The target is a bacterial protein containing a lysozyme inhibitor LprI-like N-terminal domain, possibly only one domain of the full protein.

Target sequence (residues written without a prefix): MSSFRHVVIAGLMAAIVQPVLAADEGLSQTFATCMDQAGGVTPSMVECMNAETERQDVRLNKTYKDIMAGLSPERKKQLQEAQRLWLKYRKANCDFYYDPDGGTIARVSANDCFMSATAARAKELEAFKQQE

Starting antibody Fv (heavy chain H:, light chain L:, each numbered sequentially): VH: EVQLQESGPSLVKPSQTLSLTCSVTGDLFPFEHWSWIRKFPGNKLEYMGYIDFDDETIYHPSLKSRISITRDTSKNQYYLQLNSVTTEDTATYYCASTDRGVWGAGTTVTVSS VL: DIVLTQSPATLSVTPGDSVSLSCRASQSVSDDLHWYQQKSHESPRLLIKYASIRASGIPSRFSGSGSGTDFTLSINSVETEDFGMYFCQQSRSDPYTFGGGTKLEIK

This is the structural model for those sequences.
Amino acid sequence: MSSFRHVVIAGLMAAIVQPVLAADEGLSQTFATCMDQAGGVTPSMVECMNAETERQDVRLNKTYKDIMAGLSPERKKQLQEAQRLWLKYRKANCDFYYDPDGGTIARVSANDCFMSATAARAKELEAFKQQE
Amino acid sequence: EVQLQESGPSLVKPSQTLSLTCSVTGDLFPFEHWSWIRKFPGNKLEYMGYIDFDDETIYHPSLKSRISITRDTSKNQYYLQLNSVTTEDTATYYCASTDRGVWGAGTTVTVSS
Amino acid sequence: DIVLTQSPATLSVTPGDSVSLSCRASQSVSDDLHWYQQKSHESPRLLIKYASIRASGIPSRFSGSGSGTDFTLSINSVETEDFGMYFCQQSRSDPYTFGGGTKLEIK
Repeated sequence: MSSFRHVVIAGLMAAIVQPVLAADEGLSQTFATCMDQAGGVTPSMVECMNAETERQDVRLNKTYKDIMAGLSPERKKQLQEAQRLWLKYRKANCDFYYDPDGGTIARVSANDCFMSATAARAKELEAFKQQE
Repeated sequence: EVQLQESGPSLVKPSQTLSLTCSVTGDLFPFEHWSWIRKFPGNKLEYMGYIDFDDETIYHPSLKSRISITRDTSKNQYYLQLNSVTTEDTATYYCASTDRGVWGAGTTVTVSS
Repeated sequence: DIVLTQSPATLSVTPGDSVSLSCRASQSVSDDLHWYQQKSHESPRLLIKYASIRASGIPSRFSGSGSGTDFTLSINSVETEDFGMYFCQQSRSDPYTFGGGTKLEIK
């Protein structure tokens, strides 16, 4: 649930309950350069997205490990369960975007889904780590 | 980055249990599938099964009654047990992270009287 | 089980030739088809994942194409280091399966 958010501040230091903003997922400059060089050529764009997904997986796993190291046993279990469900959701959701009848555009859509979902989750966990 | 190494006996008698260990070092990802694959004489590869991050396992149906894949995350080790082996289980056994395309060096196991 | 049939079983070529290796699946595997190279006394090395994506560090002379049931690994200008076995593997349906392999050898 990405509850964006109409935040009402009631005189406390703002408890900013922002949903994770989708506008900046923290995709790398390497990805941006790769896509410029791909020039709209589908196999090249998919290669760029796959490479970026691998980088975003590293980012996500590092942040997850850092958070886990600081959590109580009960909180570790909660985060682990949330992450297990998220991984299954990402696969099911992004596989849905891969329409077997959709040609090369379906490949781009599916790979973009994996890349963007992974970056968004990494950003979400980073925001949690930095709170408090 | 990630390195895998199989260890275990090179010779096992028929009807015994084959037990192998995969030791993993380097940058570990807690959410990968860890696989056991074997290569028979004659270059035939068989995907034996895998264990995921939830400790859920998927086994080749022909092995399901006698295979077990488990792990110990505190030691970064993955285990294969194959019960009731026969000479047809003679093969080179590999552990792998197939999502990354990284394989161990392999260990050859001969099942013989 | 999904059967992967590789052809030809053996392909004899001179370095510099360009070649194509075939993998056919008994039912659709979508893009969940991967290519491995295995040289004598070595572990398999991932070349192509998801039909067409080169793995990290794989030279651009290797490329993959296809979807569904028919897949091709192409090697443009074979080098002496490319000789060995090539396997396809599907990860669409359990159990995952491998093809029987193509041996690429020097003519």

Every structure and outcome below comes from computational prediction, with nothing measured in the lab.

Mutant 1 is L:D32Y, in CDR-L1. Judged against the starting design, its predicted hold on the target is firmer. L:D32 has no consistent contact, whereas the tyrosine lies against the target's helical D95 and hydrogen-bonds to it. The likely benefit is that a short acid, ill suited to another carboxylate, gives way to a ring that can reach D95 and donate a hydrogen bond. This mutant becomes the baseline.

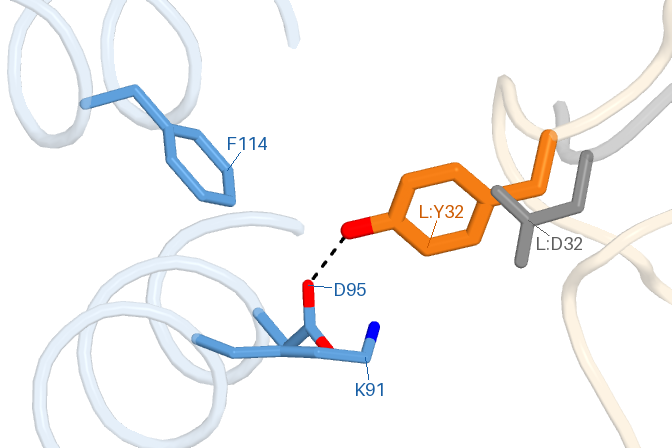
L:D32Y beside target K91, D95 and F114, with the old side chain in gray, the new one in orange and the target's residues in blue. Each close-up shows one of several predicted models, with close polar atoms joined by dashes; a bond that most other predictions lack is treated as absent in the text.

Mutant 2, L:D31N, changes the neighboring position and probably binds about as strongly as the baseline. L:D31 rests on Y98, in a target loop, and forms a salt bridge with R107. Asparagine keeps the Y98 contact but loses the bridge, and L:Y32 no longer packs against D95. The negative charge here appears dispensable. The baseline stays.

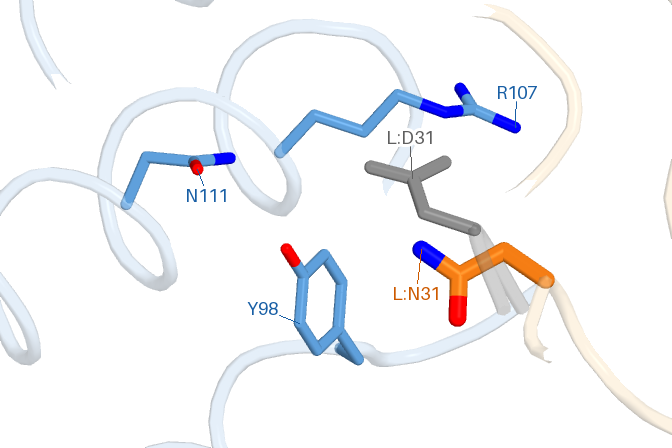
L:D31N near target Y98, R107 and N111.

Mutant 3 carries H:D52R/H:E56N, both in CDR-H2, and its predicted association with the target is heavily disfavored relative to the baseline. In the baseline, H:D52 grazes K88 and H:E56 forms a salt bridge with it. The mutant cannot be placed reliably on the target, so its contacts are unknown. Removing two acids and adding an arginine near a lysine could create repulsion, but neither substitution can be blamed alone. The pair is dropped.

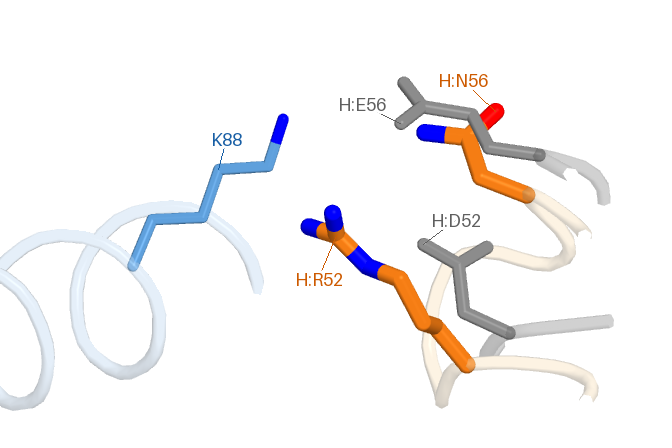
H:D52R/H:E56N near target K88.

Mutant 4, H:D52S/L:S52K, is worth a look because it sharply impairs predicted binding. It alters the light touch of H:D52 on K88 and replaces L:S52, in CDR-L2, which hydrogen-bonds to R107. No dependable bound structure emerges. A lysine beside R107 is a plausible source of repulsion, though the heavy-chain substitution may contribute too. Neither is kept.

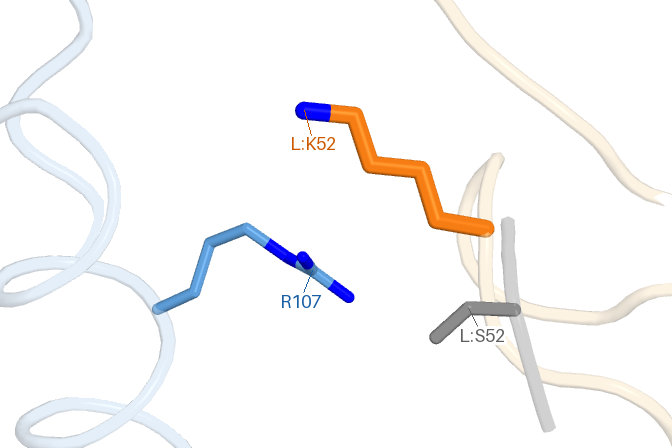
The L:S52K substitution near target R107.

Mutant 5 is H:F31S/L:S52N, and its modelled interaction with the target suffers badly. In the baseline, H:F31 of CDR-H1 nestles among Y64, Q80, Q83 and L87 on the target's helices, while L:S52 bonds to R107. The mutant's placement is too uncertain to read contacts from. Serine could hardly fill the space of a phenyl ring, which makes H:F31S the natural suspect, but its effect is not separated from that of L:S52N. The baseline is unchanged.

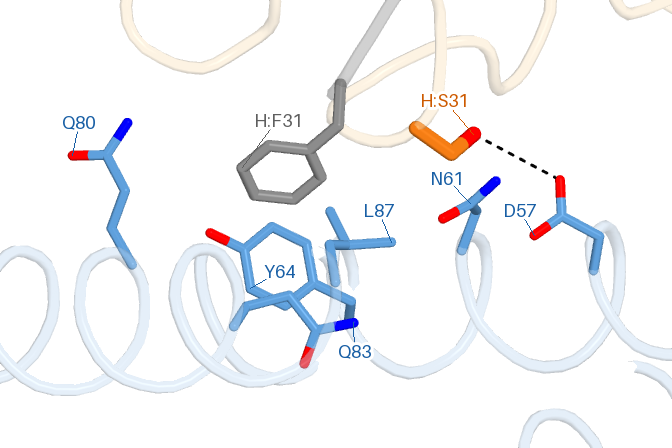
The H:F31S substitution among target D57, N61, Y64, Q80, Q83 and L87.

Mutant 6, H:P30R/L:Y32A, greatly weakens the predicted association relative to the baseline. H:P30, in CDR-H1, sits against N61 and Y64, and L:Y32 supplies packing and a hydrogen bond at D95. The model finds no trustworthy arrangement for the mutant. Alanine has neither the reach nor the hydroxyl of tyrosine, and arginine may be too long or too positive for a site near K65. Either could matter, and both are discarded.

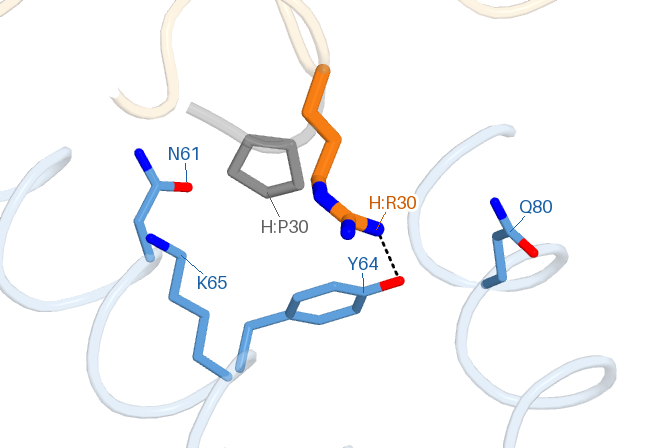
The H:P30R substitution near target N61, Y64, K65 and Q80.

Mutant 7 combines L:D31F/L:I53T. Judged against the baseline, its predicted hold is neither firmer nor looser. L:F31 gives up the R107 salt bridge, keeps Y98 and reaches A110. In CDR-L2, L:T53 trades the isoleucine's packing on V46 and N50 for a hydrogen bond to N50, while framework residue L:K49 loses its own bond to N50. A nonpolar gain at one site may offset a loss at the other, or both substitutions may be neutral. The pair is not adopted.

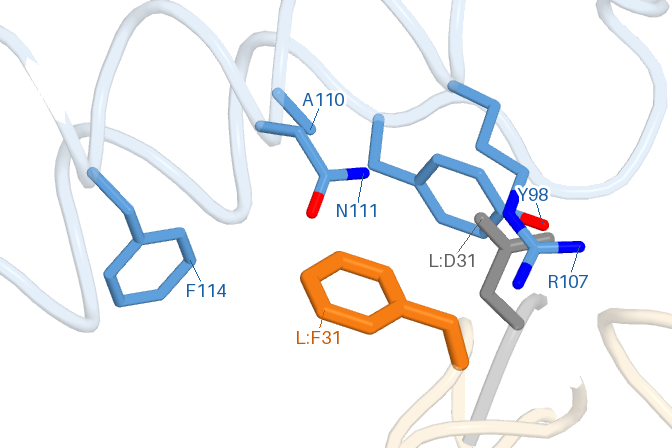
The L:D31F substitution near target Y98, R107, A110, N111 and F114.

Mutant 8, L:Y32H, probably binds about as well as the baseline. Histidine preserves the hydrogen bond to D95 without the tyrosine's packing. This suggests that a ring able to donate a hydrogen bond is enough at this position. L:Y32 stays.

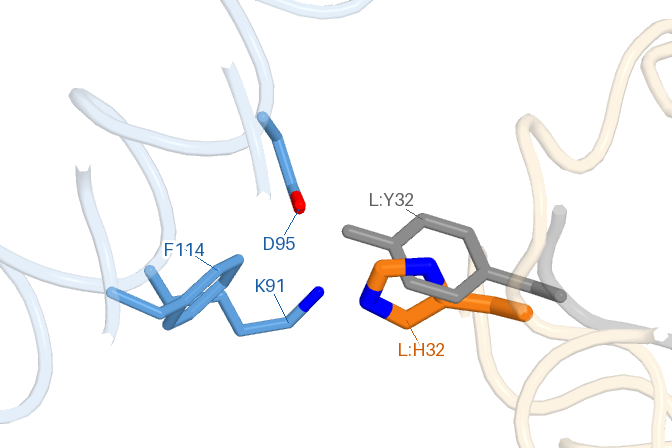
L:Y32H beside target K91, D95 and F114.

For mutant 9, H:F29W/H:E56D, the computed association is on par with the baseline. In CDR-H1, tryptophan rests on N61 as phenylalanine does, so the larger ring finds no new partner. The shorter H:D56 only brushes K88, where glutamate forms a salt bridge. That bridge seems to matter little, unless the tryptophan compensates. Neither substitution carries forward.

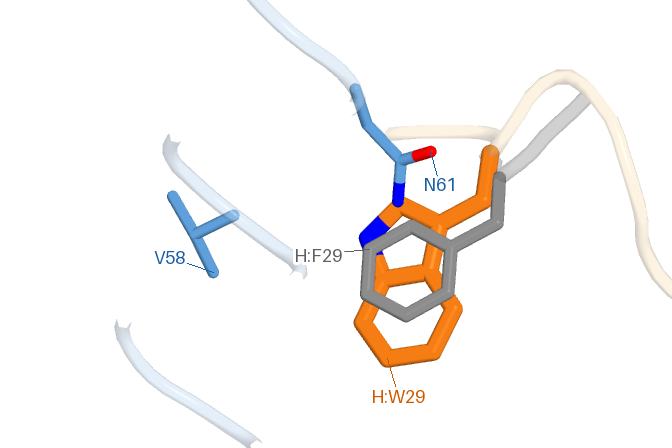
The H:F29W substitution near target V58 and N61.

Mutant 10, H:F29L/L:D31F, merits a look because it greatly improves predicted binding. H:L29 keeps the contact with N61. L:F31 replaces the R107 salt bridge with packing against Y98, R107 and A110, a patch whose ring, long side chain and methyl group should suit phenylalanine. Elsewhere, H:F31 gains L60, and H:F53 of CDR-H2 gains Y64 and Q83. The salt bridges from H:D54 and H:E56 to K88 disappear, as does the backbone hydrogen bond from H:L28 to K65.

The smaller leucine may let the heavy-chain rings settle more closely on the helices. L:D31F gives no net gain alongside L:I53T, however, and H:F29L is not tested alone, so the credit belongs to the pair. It becomes the baseline.

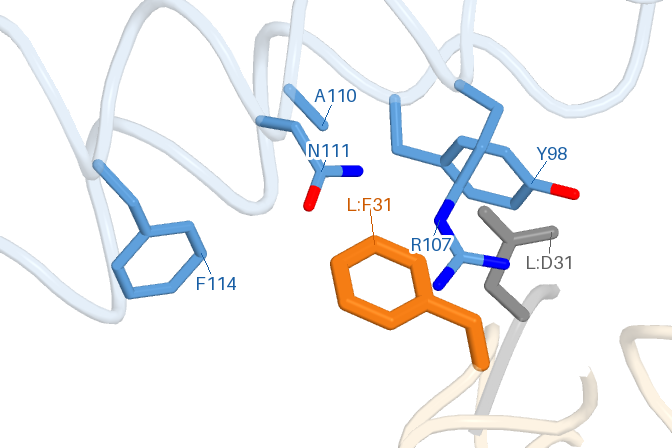
The L:D31F substitution with target Y98, R107, A110, N111 and F114.

Mutant 11 is H:D27N, in CDR-H1, and its predicted interaction with the target suffers. H:D27 only skims K65, and asparagine has no persistent contact. H:F53 loses Y64 and Q83, and L:S91 loses a backbone hydrogen bond to K91, although the H:L28 bond to K65 and the H:E56 bridge to K88 return. So slight a direct contact does not fully explain the decline; the charge may attract K65 or help position the loop. H:D27 is retained.

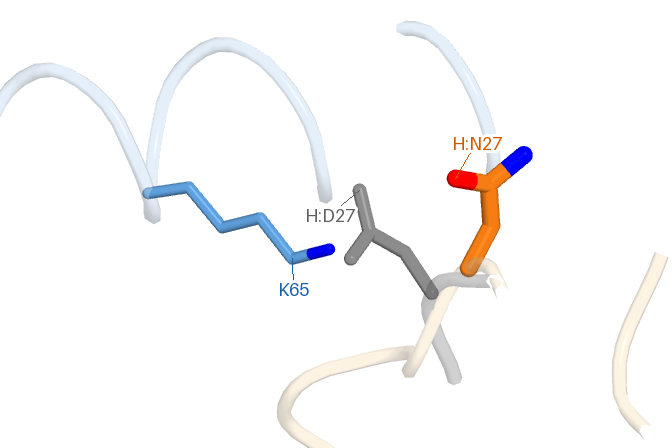
H:D27N near target K65.

Mutant 12, H:P30A/L:F31M, weakens the modelled association relative to the baseline. Proline touches N61, Y64 and K65, while alanine here keeps only K65. Methionine holds Y98 and A110 and reaches F114, but leaves R107. The hydrogen bonds from L:Y32 to D95 and from the L:Y50 backbone to R107 also go. Added polar contacts from H:L28 to K65, L:S30 to D95 and L:R54 to E47 evidently do not make up the difference. A flexible methionine may seat CDR-L1 less well than a flat ring, though the two substitutions are not separated. Both are dropped.

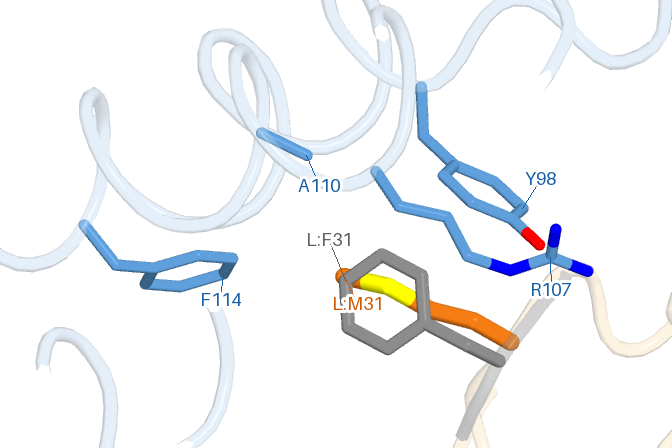
The L:F31M substitution near target Y98, R107, A110 and F114.

Mutant 13 is H:D99K/L:S30L. Judged against the baseline, its computed hold on the target is firmer. H:D99, in CDR-H3, has no lasting contact, whereas lysine forms a salt bridge with D57 despite lying near the positive R90. In CDR-L1, a serine that scarcely reaches Y98 becomes a leucine packed against D95 and Y98. Meanwhile H:D54 stops packing on R84, L:S91 loses its backbone bond to K91, and L:R92 loses a salt bridge with D95. Charge pairing and added nonpolar surface are both plausible sources of the gain, and the two substitutions enter the baseline together.

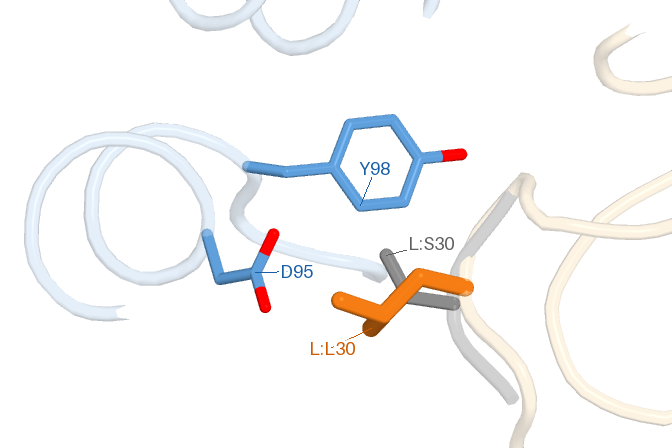
The L:S30L substitution near target D95 and Y98.

Mutant 14, H:D52F, probably binds about as strongly as the baseline. The aspartate has no regular contact by now, and phenylalanine packs on R84 and L87. Both are already covered by H:F53, which may be why the extra ring adds no benefit. An acid is evidently not required here in this background, so its loss alone is a doubtful explanation for mutants 3 and 4. H:D52 stays.

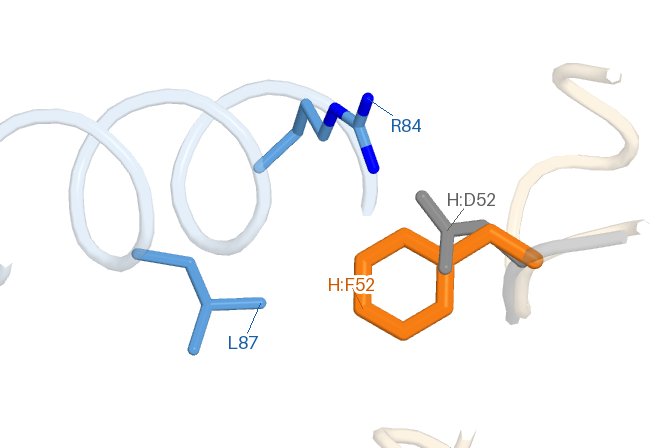
H:D52F near target R84 and L87.

For mutant 15, H:P30A/L:S52T, the predicted association is on par with the baseline. This time alanine keeps the proline's contacts with N61, Y64 and K65 and adds a backbone hydrogen bond to N61, and H:L28 regains its bond to K65. Threonine hydrogen-bonds to R107, which serine only grazes in this baseline. Tolerance of H:P30A here points toward L:F31M as the problem in mutant 12, though the backgrounds differ. The baseline stands.

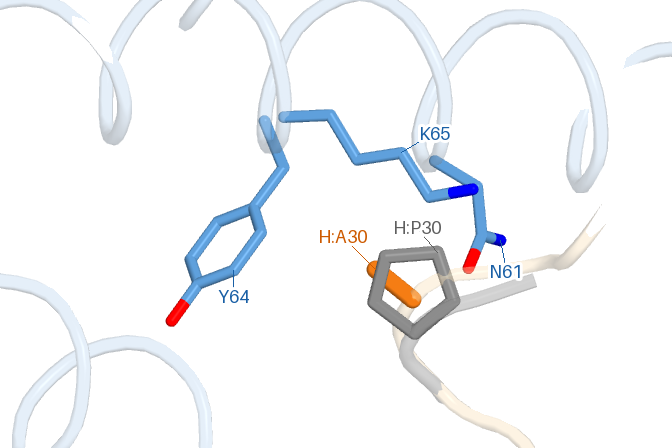
The H:P30A substitution near target N61, Y64 and K65.

The best design overall is mutant 13, which carries H:F29L/H:D99K/L:S30L/L:D31F/L:D32Y. It is predicted to bind far better than the starting design, with a confidently modelled interface.

Final sequence: VH: EVQLQESGPSLVKPSQTLSLTCSVTGDLLPFEHWSWIRKFPGNKLEYMGYIDFDDETIYHPSLKSRISITRDTSKNQYYLQLNSVTTEDTATYYCASTKRGVWGAGTTVTVSS VL: DIVLTQSPATLSVTPGDSVSLSCRASQSVLFYLHWYQQKSHESPRLLIKYASIRASGIPSRFSGSGSGTDFTLSINSVETEDFGMYFCQQSRSDPYTFGGGTKLEIK

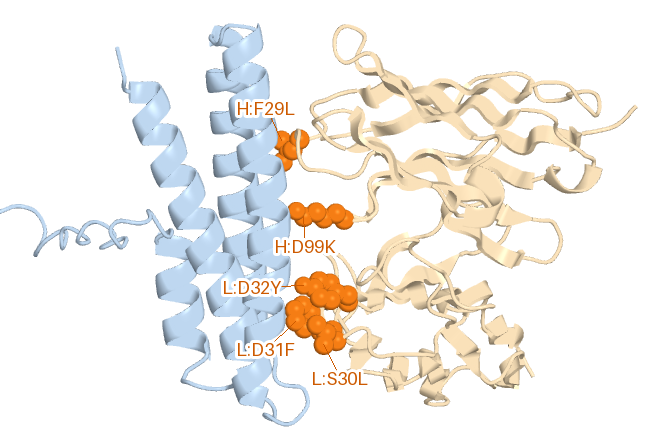
The whole final complex, with the target in pale blue, the binder in pale orange and the side chains that differ from the start as orange spheres.

On this largely helical surface, the predictions favor nonpolar packing in two regions. In the first, H:F31 and H:F53 lay their rings against Y64, Q83 and L87. Beside them, the preferred arrangement has leucine at H:29 against V58 and N61, and a compact residue at H:30, either proline or alanine. In the second, CDR-L1 covers D95, Y98, R107 and A110. It does best with leucine at L:30, phenylalanine at L:31 and a hydrogen-bonding ring at L:32, where tyrosine and histidine perform alike. Further along, L:I53 covers V46, E47 and N50.

Around these regions, the favored design pairs opposite charges: H:D27 with K65, H:D54 and H:E56 with R84, H:K99 with D57, and L:K49 with E54. Of these binder charges, only H:D27 is tested alone, and the predictions favor keeping it. Salt bridges to R107 and K88 appear expendable, and a small hydroxyl side chain serves at L:52.

The predictions argue against an acid at L:32 and show no benefit from more bulk at H:29 or H:52. With less certainty, because the evidence comes from paired substitutions, they discourage shrinking H:F31 or L:Y32 to a very small residue, using methionine at L:31, and placing positive side chains at H:30, H:52 or L:52, near the target's own lysines and arginines.